The target is a cupin domain-containing protein from Alphaproteobacteria.

Target sequence: MRLPRFIVGWLCDALIGSVAARRRPDVTIGVRTATDYARPGSRLPAGEEPYLERWWVIPRNRWFNVYLHTIHRSDDDRALHDHPWANMSIVLAGGYLEHRHGQPPAERRPGDVVLRGATAAHRLEILDPRPCWTLFVTGRITRLWGFHCPRGWIPHTNFNARDELGLTQGCGEDQEVRP

Starting binder: GDDDDDDDLIYFVYQIRLPGDRTLDIIEVKNKDDDIIRYIVADIDSDGNVTTKTAKKTSGPVTIEVNDDITLLELGNFFIIKFKDGSEIPVSGI

The two are predicted to dock like this:
């Protein structure tokens, strides 16, 4: 489903022009080097891009949440993941390729509305121009999340479990022993 | 190895605004292979006073007692910030 351009324009003005312009993000995810390791409380230097910024559009609550995002970098491509809640996204500006199991990547562009059940697995590849701006709505937590391996779904607790040799299991059988 | 891992560590930093003009920093320390090896968590109060806690990554969910007010529950790439008054803030990179 795609929203009309004038609705997207109104959403951009109301969210980017009012929320993002008036206050800093409530959550910022960034990358630092060992020598630039963020001392507690430090912000990203001016001019550096985060991986993701998030504003809480409404007060946080246990039933659903509404986030405004900037997304600057793509998801890790090792495995598709699912979520602990159902979600909806509206692309406001920029775009991404959504990689899904057994399907060609879907291009998501401004006005696109994407509804996902909690078990829907994906990863996002961010397209130029960056960042991608999205409005993101989550439901309440309903399940444990995990990774979609070639053998099937594995909860994150099993994916991260260590064997007696201290190695994480990951997806398991698809990891070959190589020097 | 260990020397190369220390020199090439990558720090993913989540900075979350908390009530009362406080900040929580959650830092995932990753090696070159993108494995999380430890967490550094800091509560920065409105005066700039810092309480920190370091925890190693384990095979299951990680619970980090940051201070008397804040407990952080790690569930893979999802965190729950629990406060002494029972309120919670979930945080994810997704």
């Amino acid at each position: 489903m795609r929203l009309p351009r004038f609705i997207v324009g109104w959403l951009c003005d109301a969210l980017i022009g009012s929320v993002a312009a008036r206050r800093r993000p409530d959550v910022t995810i960034g990358v630092r080097t060992a020598t630039d390791y963020a001392r507690p409380g430090s912000r990203l230097p001016a001019g550096e891009e985060p991986y993701l910024e998030r504003w809480w559009v409404i007060p946080r609550n246990r039933w659903f949440n509404v986030y405004l995002h900037t997304i600057h970098r793509s998801d890790d491509d090792r495995a598709l993941h699912d979520h602990p809640w159902a979600n909806m996204s509206i692309v406001l500006a920029g775009g991404y390729l959504e990689h899904r199991h057994g399907q060609p990547p879907a291009e998501r562009r401004p006005g696109d509305v994407v509804l996902r059940g909690a078990t829907a697995a994906h990863r996002l590849e961010i397209l130029d121009p960056r960042p991608c701006w999205t409005l993101f709505v989550t439901g309440r937590i309903t399940r444990l999340w995990g990774f979609h391996c070639p053998r099937g779904w594995i909860p994150h607790t099993n994916f991260n479990a260590r064997d007696e040799l201290g190695l994480t299991q990951g997806c398991g059988e698809d990891q070959e022993v190589r020097p | 190895g260990d020397d190369d891992d220390d020199d090439d560590l990558i720090y993913f930093v989540y900075q979350i605004r908390l009530p009362g003009d406080r900040t929580l920093d959650i830092i995932e320390v990753k090696n070159k292979d993108d494995d999380i090896i430890r967490y550094i968590v800091a509560d920065i109060d409105s005066d700039g006073n810092v309480t920190t806690k370091t925890a190693k990554k384990t095979s299951g969910p990680v619970t980090i007692e940051v201070n008397d007010d804040i407990t952080l529950l790690e569930l893979g790439n999802f965190f729950i910030i629990k406060f002494k008054d029972g309120s919670e803030i979930p945080v994810s990179g997704i």

All structures and binding effects described here were computed, not measured.

The first variant was K57Q, at a binder loop lysine that had no steady contact with the target. Swapped into the starting design, it boosted predicted binding and became the incumbent. Gln57 packed against the target's Arg162, which a neutral side chain could probably approach more easily than a positive one.

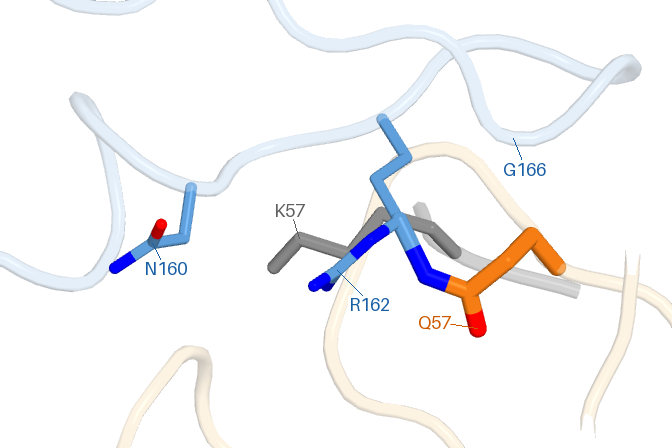
K57Q near the target's Asn160, Arg162 and Gly166, with the old side chain gray, the new one orange and target residues blue. Dashes in these pictures mark polar contacts in a single prediction; the description keeps to bonds found in a majority of the models.

I89K changed an isoleucine in the binder's eighth strand that rested on the target's Trp56 and Arg60. For this binder, the edit severely hindered predicted binding. The complex could no longer be modelled with confidence. Lysine likely made a poor partner for the tryptophan while bringing positive charge close to the arginine.

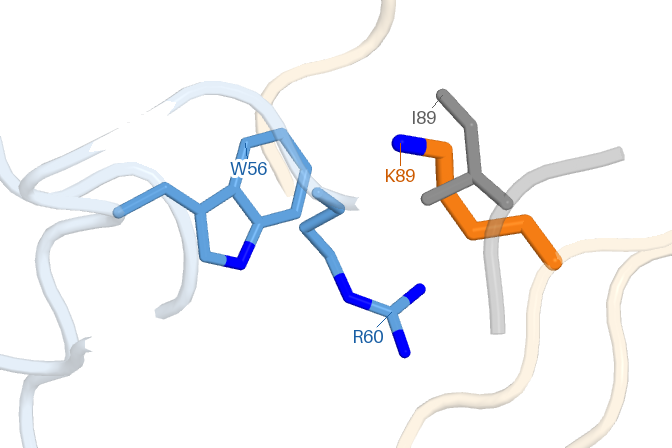
I89K with the target's Trp56 and Arg60.

Y14G removed a side chain from the binder's first strand, where it lay against the target's Ile29. With this variant, the binder was expected to bind far more loosely. No reliable pose emerged. Glycine offers nothing to pack with and tends to destabilize strands, so both the contact and the fold may have suffered.

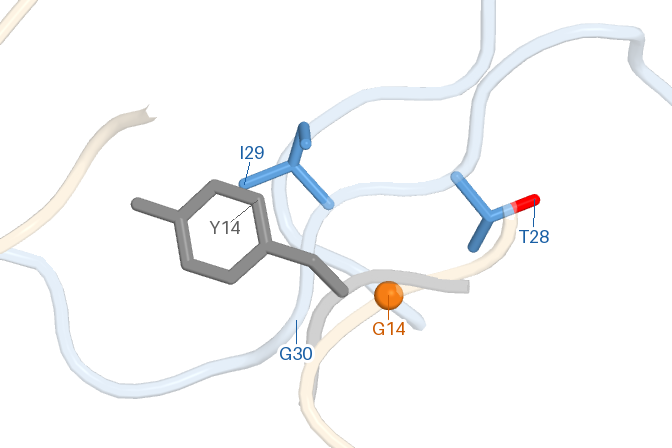
Y14G with the target's Thr28, Ile29 and Gly30.

Next came I10T+V13Y+D35N. In the binder's first strand, Ile10 packed on the target's Arg32, while Val13 made backbone hydrogen bonds with Gly30 and Val31 and touched Tyr37. The binder's loop residue Asp35 met the target's Leu167. Swapped into the incumbent, these edits greatly boosted predicted binding, and all were carried forward.

Tyr13 kept the backbone bond to Gly30 and spread along the target's strand from Thr28 to Arg32. Thr10 only grazed Val31, and Asn35 brushed Leu165 and Leu167. Elsewhere, the binder's Arg17 and Asp21 gained salt bridges to the target's Asp26 and Arg24, respectively, and its Arg22 gained a backbone-mediated hydrogen bond to Arg24. The tyrosine's broad packing was a plausible contributor, but this variant could not separate the edits.

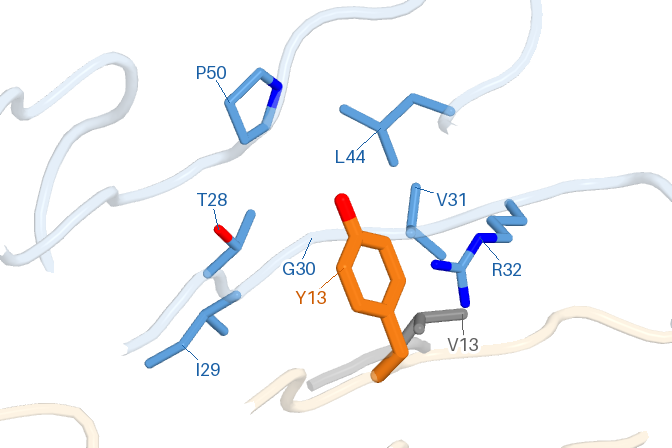
V13Y with the target's Thr28 to Arg32, Leu44 and Pro50.

Q15S shortened a first-strand residue whose backbone paired with the target's Thr28. The edit strongly hindered predicted binding. Ser15 kept that pairing, but the binder's Asp21 lost its salt bridge to the target's Arg24. Glutamine may have helped hold the neighboring structure in place, although the contacts at position 15 did not explain the loss.

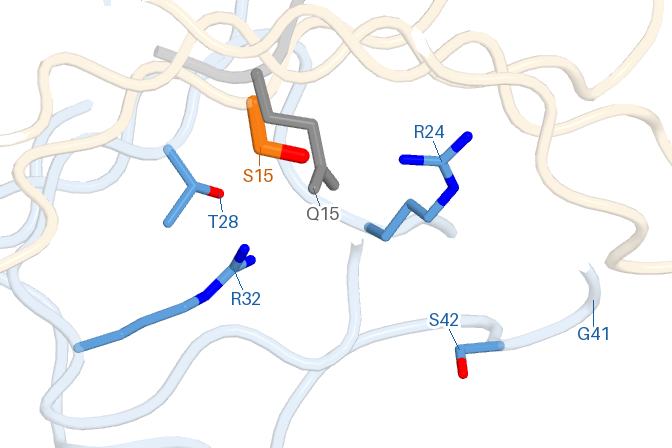
Q15S with the target's Arg24, Thr28, Arg32, Gly41 and Ser42.

In F12L+Y13V+G93M, the binder's Phe12 had packed on the target's Ile29, Gly30 and Tyr51, and Tyr13 had covered Thr28 to Arg32. Gly93, in a binder loop, had skimmed Ile29, Leu52 and Arg54. With these edits, modelled binding became much looser.

The pose shifted. Leu12 met Gly30 and Arg32, Val13 paired with the backbone of Gly30 and Val31 and touched Tyr37 and Leu44, and Met93 just reached Leu52. The binder's Tyr11 switched its backbone pairing from Arg32 to Thr33. Losing both aromatic rings may have let the strand slip, though no single edit could be blamed.

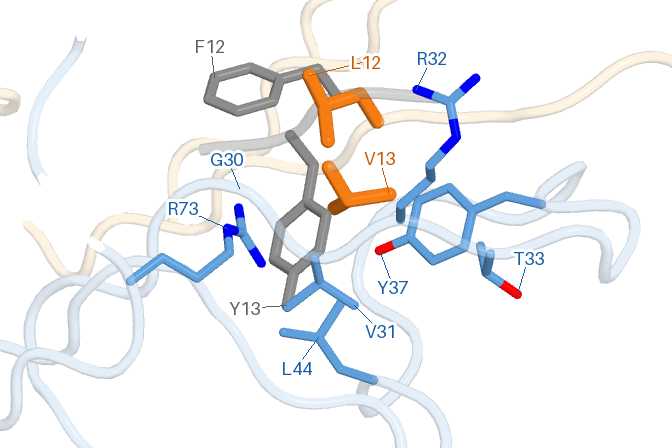
F12L+Y13V with the target's Gly30 to Thr33, Tyr37, Leu44 and Arg73.

Y13T changed only the binder tyrosine lying along the target's Thr28 to Arg32. Placed in the incumbent, it badly impaired predicted binding. Thr13 kept the backbone bond to Gly30 but none of the packing. The pose moved, and the binder's residues 21 to 23 lost their bonds to the target's Arg24. Threonine suits strands and has a hydroxyl, so the missing ingredient was probably the large ring.

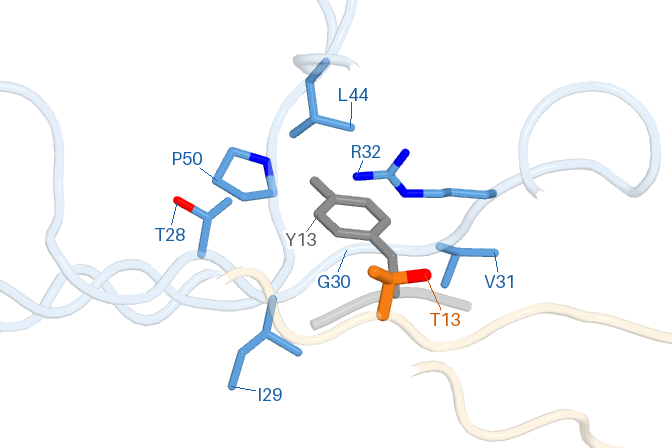
Y13T with the target's Thr28 to Arg32, Leu44 and Pro50.

Y13E put an acid in place of the same tyrosine, whose contacts included the target's Arg32. For this binder, it was a major hindrance to predicted binding. The model found no convincing arrangement of the complex. Even with an arginine nearby, negative charge apparently could not substitute for a broad aromatic surface.

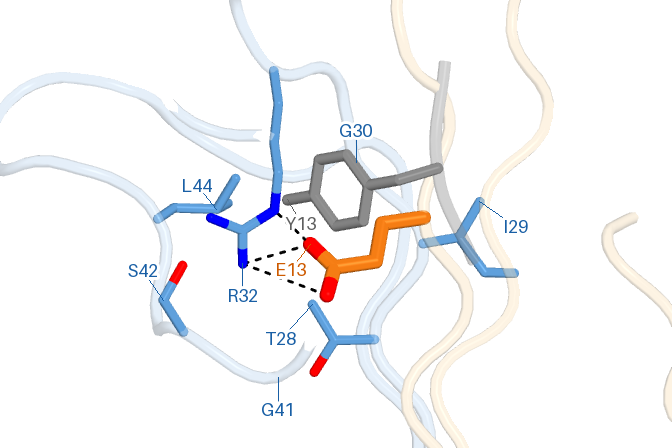
Y13E with the target's Thr28 to Gly30, Arg32 and Leu44.

I16V trimmed a first-strand isoleucine that lightly touched the target's Asp26, Val27 and Trp56. Once it was adopted, the binder was predicted to bind more tightly, and this variant became the incumbent. Val16 made the same glancing contacts, which left the gain unexplained.

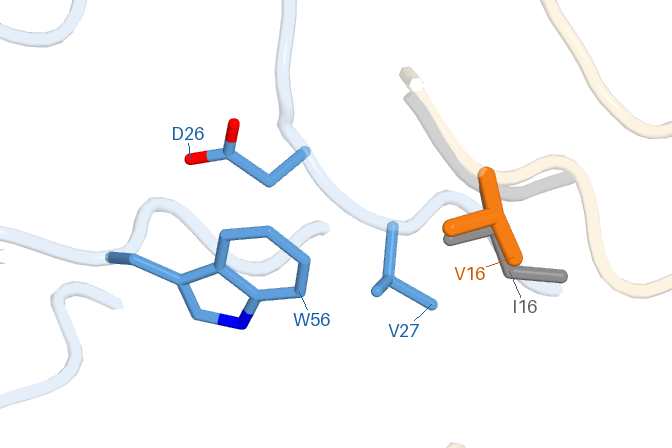
I16V with the target's Asp26, Val27 and Trp56.

Y13L+R17E+D25H altered the binder's first two strands. Tyr13 now reached the target's Leu44 as well as Thr28 to Arg32. Arg17 sat near Arg23, packed on Arg24, and held Asp26 through backbone pairing and a salt bridge, while Asp25 formed a salt bridge with Arg32. Swapped into the incumbent, the edits sharply impaired predicted binding.

The binder settled elsewhere, with Leu13 on the target's Trp55 and Trp133, Glu17 bridging to Arg24 and Arg43, and His25 against Ala20, Ala21 and Arg23. These new contacts seemingly could not make up for the lost strand pairing.

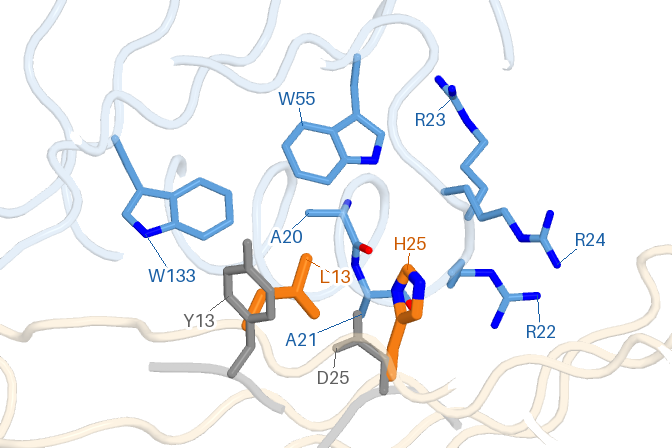
Y13L+D25H with the target's Ala20 to Arg24, Trp55 and Trp133, the old binder laid onto the new pose.

D21I replaced the second-strand aspartate that formed a salt bridge with the target's Arg24. This edit greatly hindered predicted binding. The binder had no dependable pose, likely because isoleucine could offer the arginine neither an opposite charge nor a side-chain hydrogen bond.

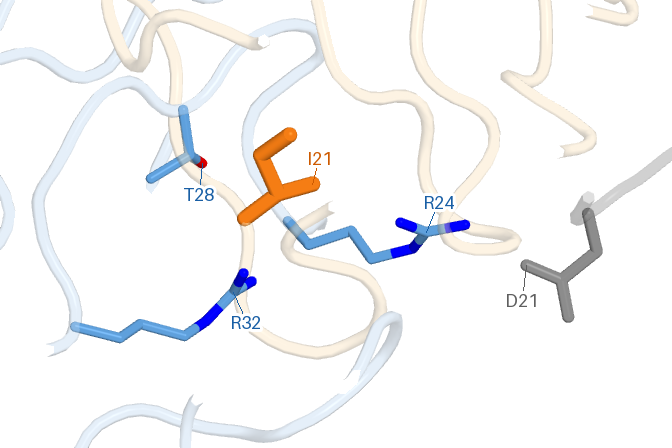
D21I with the target's Arg24, Thr28 and Arg32, the variant laid onto the earlier design's pose.

L9R+I36T+N77S changed binder loop residues. Leu9 had grazed the target's Thr33, Ile36 had packed on Arg162 and bonded to the backbone of Gly166, and Asn77 had rested on Asn160. With this combination, the binder was expected to bind far more loosely. Arg9 gained a backbone bond to Ala34, but Thr36 and Ser77 had no lasting contacts, and the binder's Asn35 left Gly166 and Leu167. A weaker hold on this stretch of the target may have outweighed the new bond.

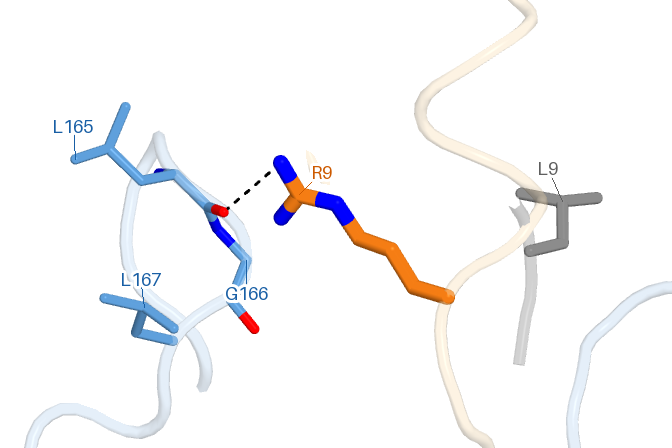
L9R with the target's Leu165, Gly166 and Leu167.

Y13M+I36N+Q57H revisited the binder's Tyr13, on the target's strand, and Ile36, on Arg162 and Gly166. It also changed Gln57, which by now hydrogen-bonded to the backbone of Glu164 and packed on Gly166. In the incumbent, the edits heavily impaired predicted binding.

Met13 kept the Gly30 bond but packed only on Tyr37 and Leu44. Asn36 still met Arg162, and His57 touched Arg162 and Gly166, yet both lost their predecessors' hydrogen bonds. The binder's Asp25 also lost its salt bridge to Arg32. Any of these losses could have contributed.

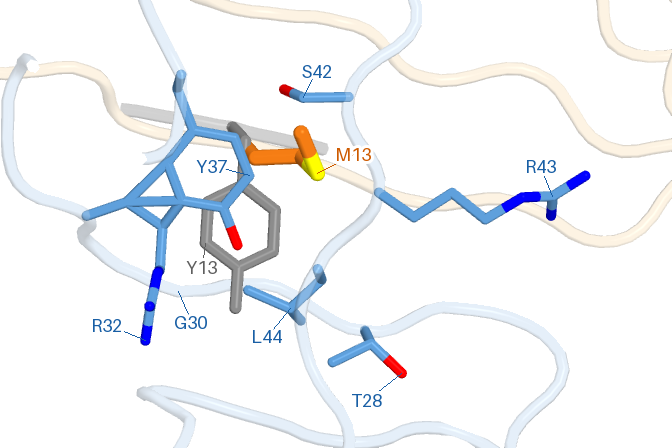
Y13M with the target's Thr28, Gly30, Arg32, Tyr37 and Leu44.

P90E replaced an eighth-strand proline that packed on the target's Arg60. For this binder, it hindered predicted binding. Glu90 made a backbone-mediated hydrogen bond with Arg60 but no salt bridge, and the binder's Asn35, Ile36 and Gln57 lost contacts with the target's Gly166. Proline's rigidity may have helped orient the binder.

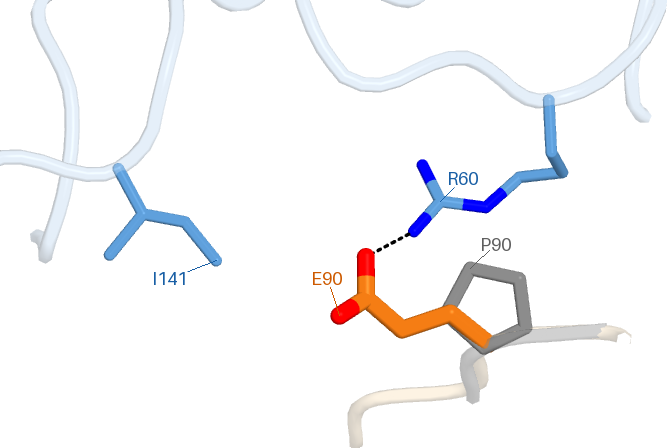
P90E with the target's Arg60 and Ile141, the old binder laid onto the new pose.

D25T+I36L+Q57K changed the binder's acid paired with the target's Arg32, its isoleucine on Arg162 and Gly166, and its glutamine on Glu164 and Gly166. With these edits in place, modelled binding was much looser. The pose shifted, leaving Thr25, Leu36 and Lys57 just brushing Gly41, Asn160 and Thr157, respectively. The binder's loop at 76 to 78 also lost contacts with His156 and Asn160. Lysine's return fitted the earlier preference for glutamine at 57, but its share of the loss was unknown.

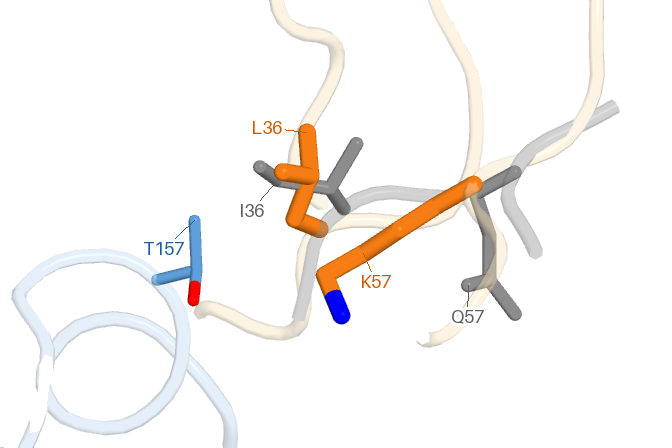
I36L+Q57K with the target's Thr157, the old binder laid onto the new pose.

V62E put an acid in the binder's fifth strand, where valine only skimmed the target's Arg162. Swapped into the incumbent, it greatly impaired predicted binding. Glu62 found no steady partner, and the binder lost contacts with the target's Gly166 and Arg24. Valine may have been supporting the binder's own fold, a job poorly suited to a charged residue.

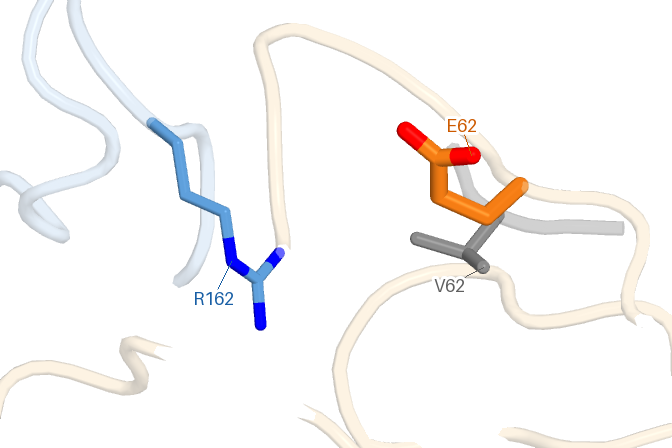
V62E with the target's Arg162.

F78L changed a binder loop phenylalanine that packed on the target's His156. The edit hindered predicted binding. Leu78 still met His156, while the binder's Gln57 lost its packing on Gly166. A flat ring may have suited the histidine better than a branched side chain.

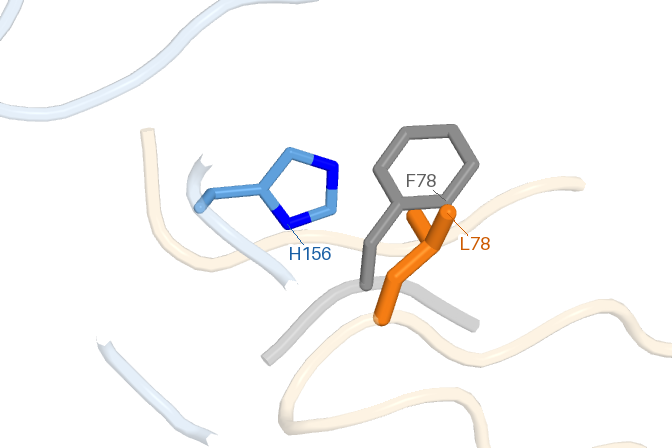
F78L with the target's His156.

The best design overall carried I10T+V13Y+I16V+D35N+K57Q. It was predicted to bind far better than the start, with a confidently modelled interface.

Final binder: GDDDDDDDLTYFYYQVRLPGDRTLDIIEVKNKDDNIIRYIVADIDSDGNVTTKTAKQTSGPVTIEVNDDITLLELGNFFIIKFKDGSEIPVSGI

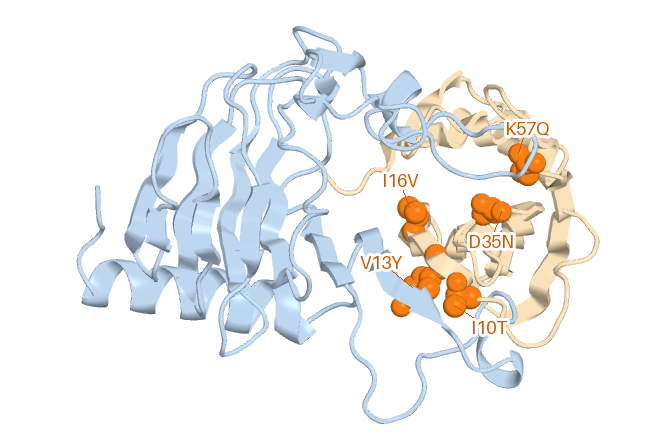
The final complex, with the target pale blue, the binder pale orange and side chains that differ from the start shown as orange spheres.

Against this target, the predictions favor a binder strand that pairs with the backbone between the target's Asp26 and Arg32 and adds aromatic packing. Tyrosine at binder position 13 and at 14 had the clearest support, with Phe12 alongside on Ile29 and Tyr51. Glutamine was preferred to serine at 15, and valine to isoleucine at 16. They also favor an acid at 21 facing the target's Arg24. The salt bridges from the binder's Arg17 to Asp26 and from its Asp25 to Arg32 fit this pattern of matched charges, though neither was tested alone.

Away from that strand, the predictions favor neutral Gln57 by the target's Arg162 to Gly166, aromatic Phe78 on His156, nonpolar Ile89 on Trp56 and Pro90 on Arg60. The binder's Ile36 also held the Arg162 to Gly166 loop, but was only changed alongside other residues. The predictions disfavor stripping the rings from the first strand, making position 21 hydrophobic, and placing lysine at 89. They also warn against adding an acid merely because a target arginine is close, since glutamate lowered predicted binding at 13, 62 and 90.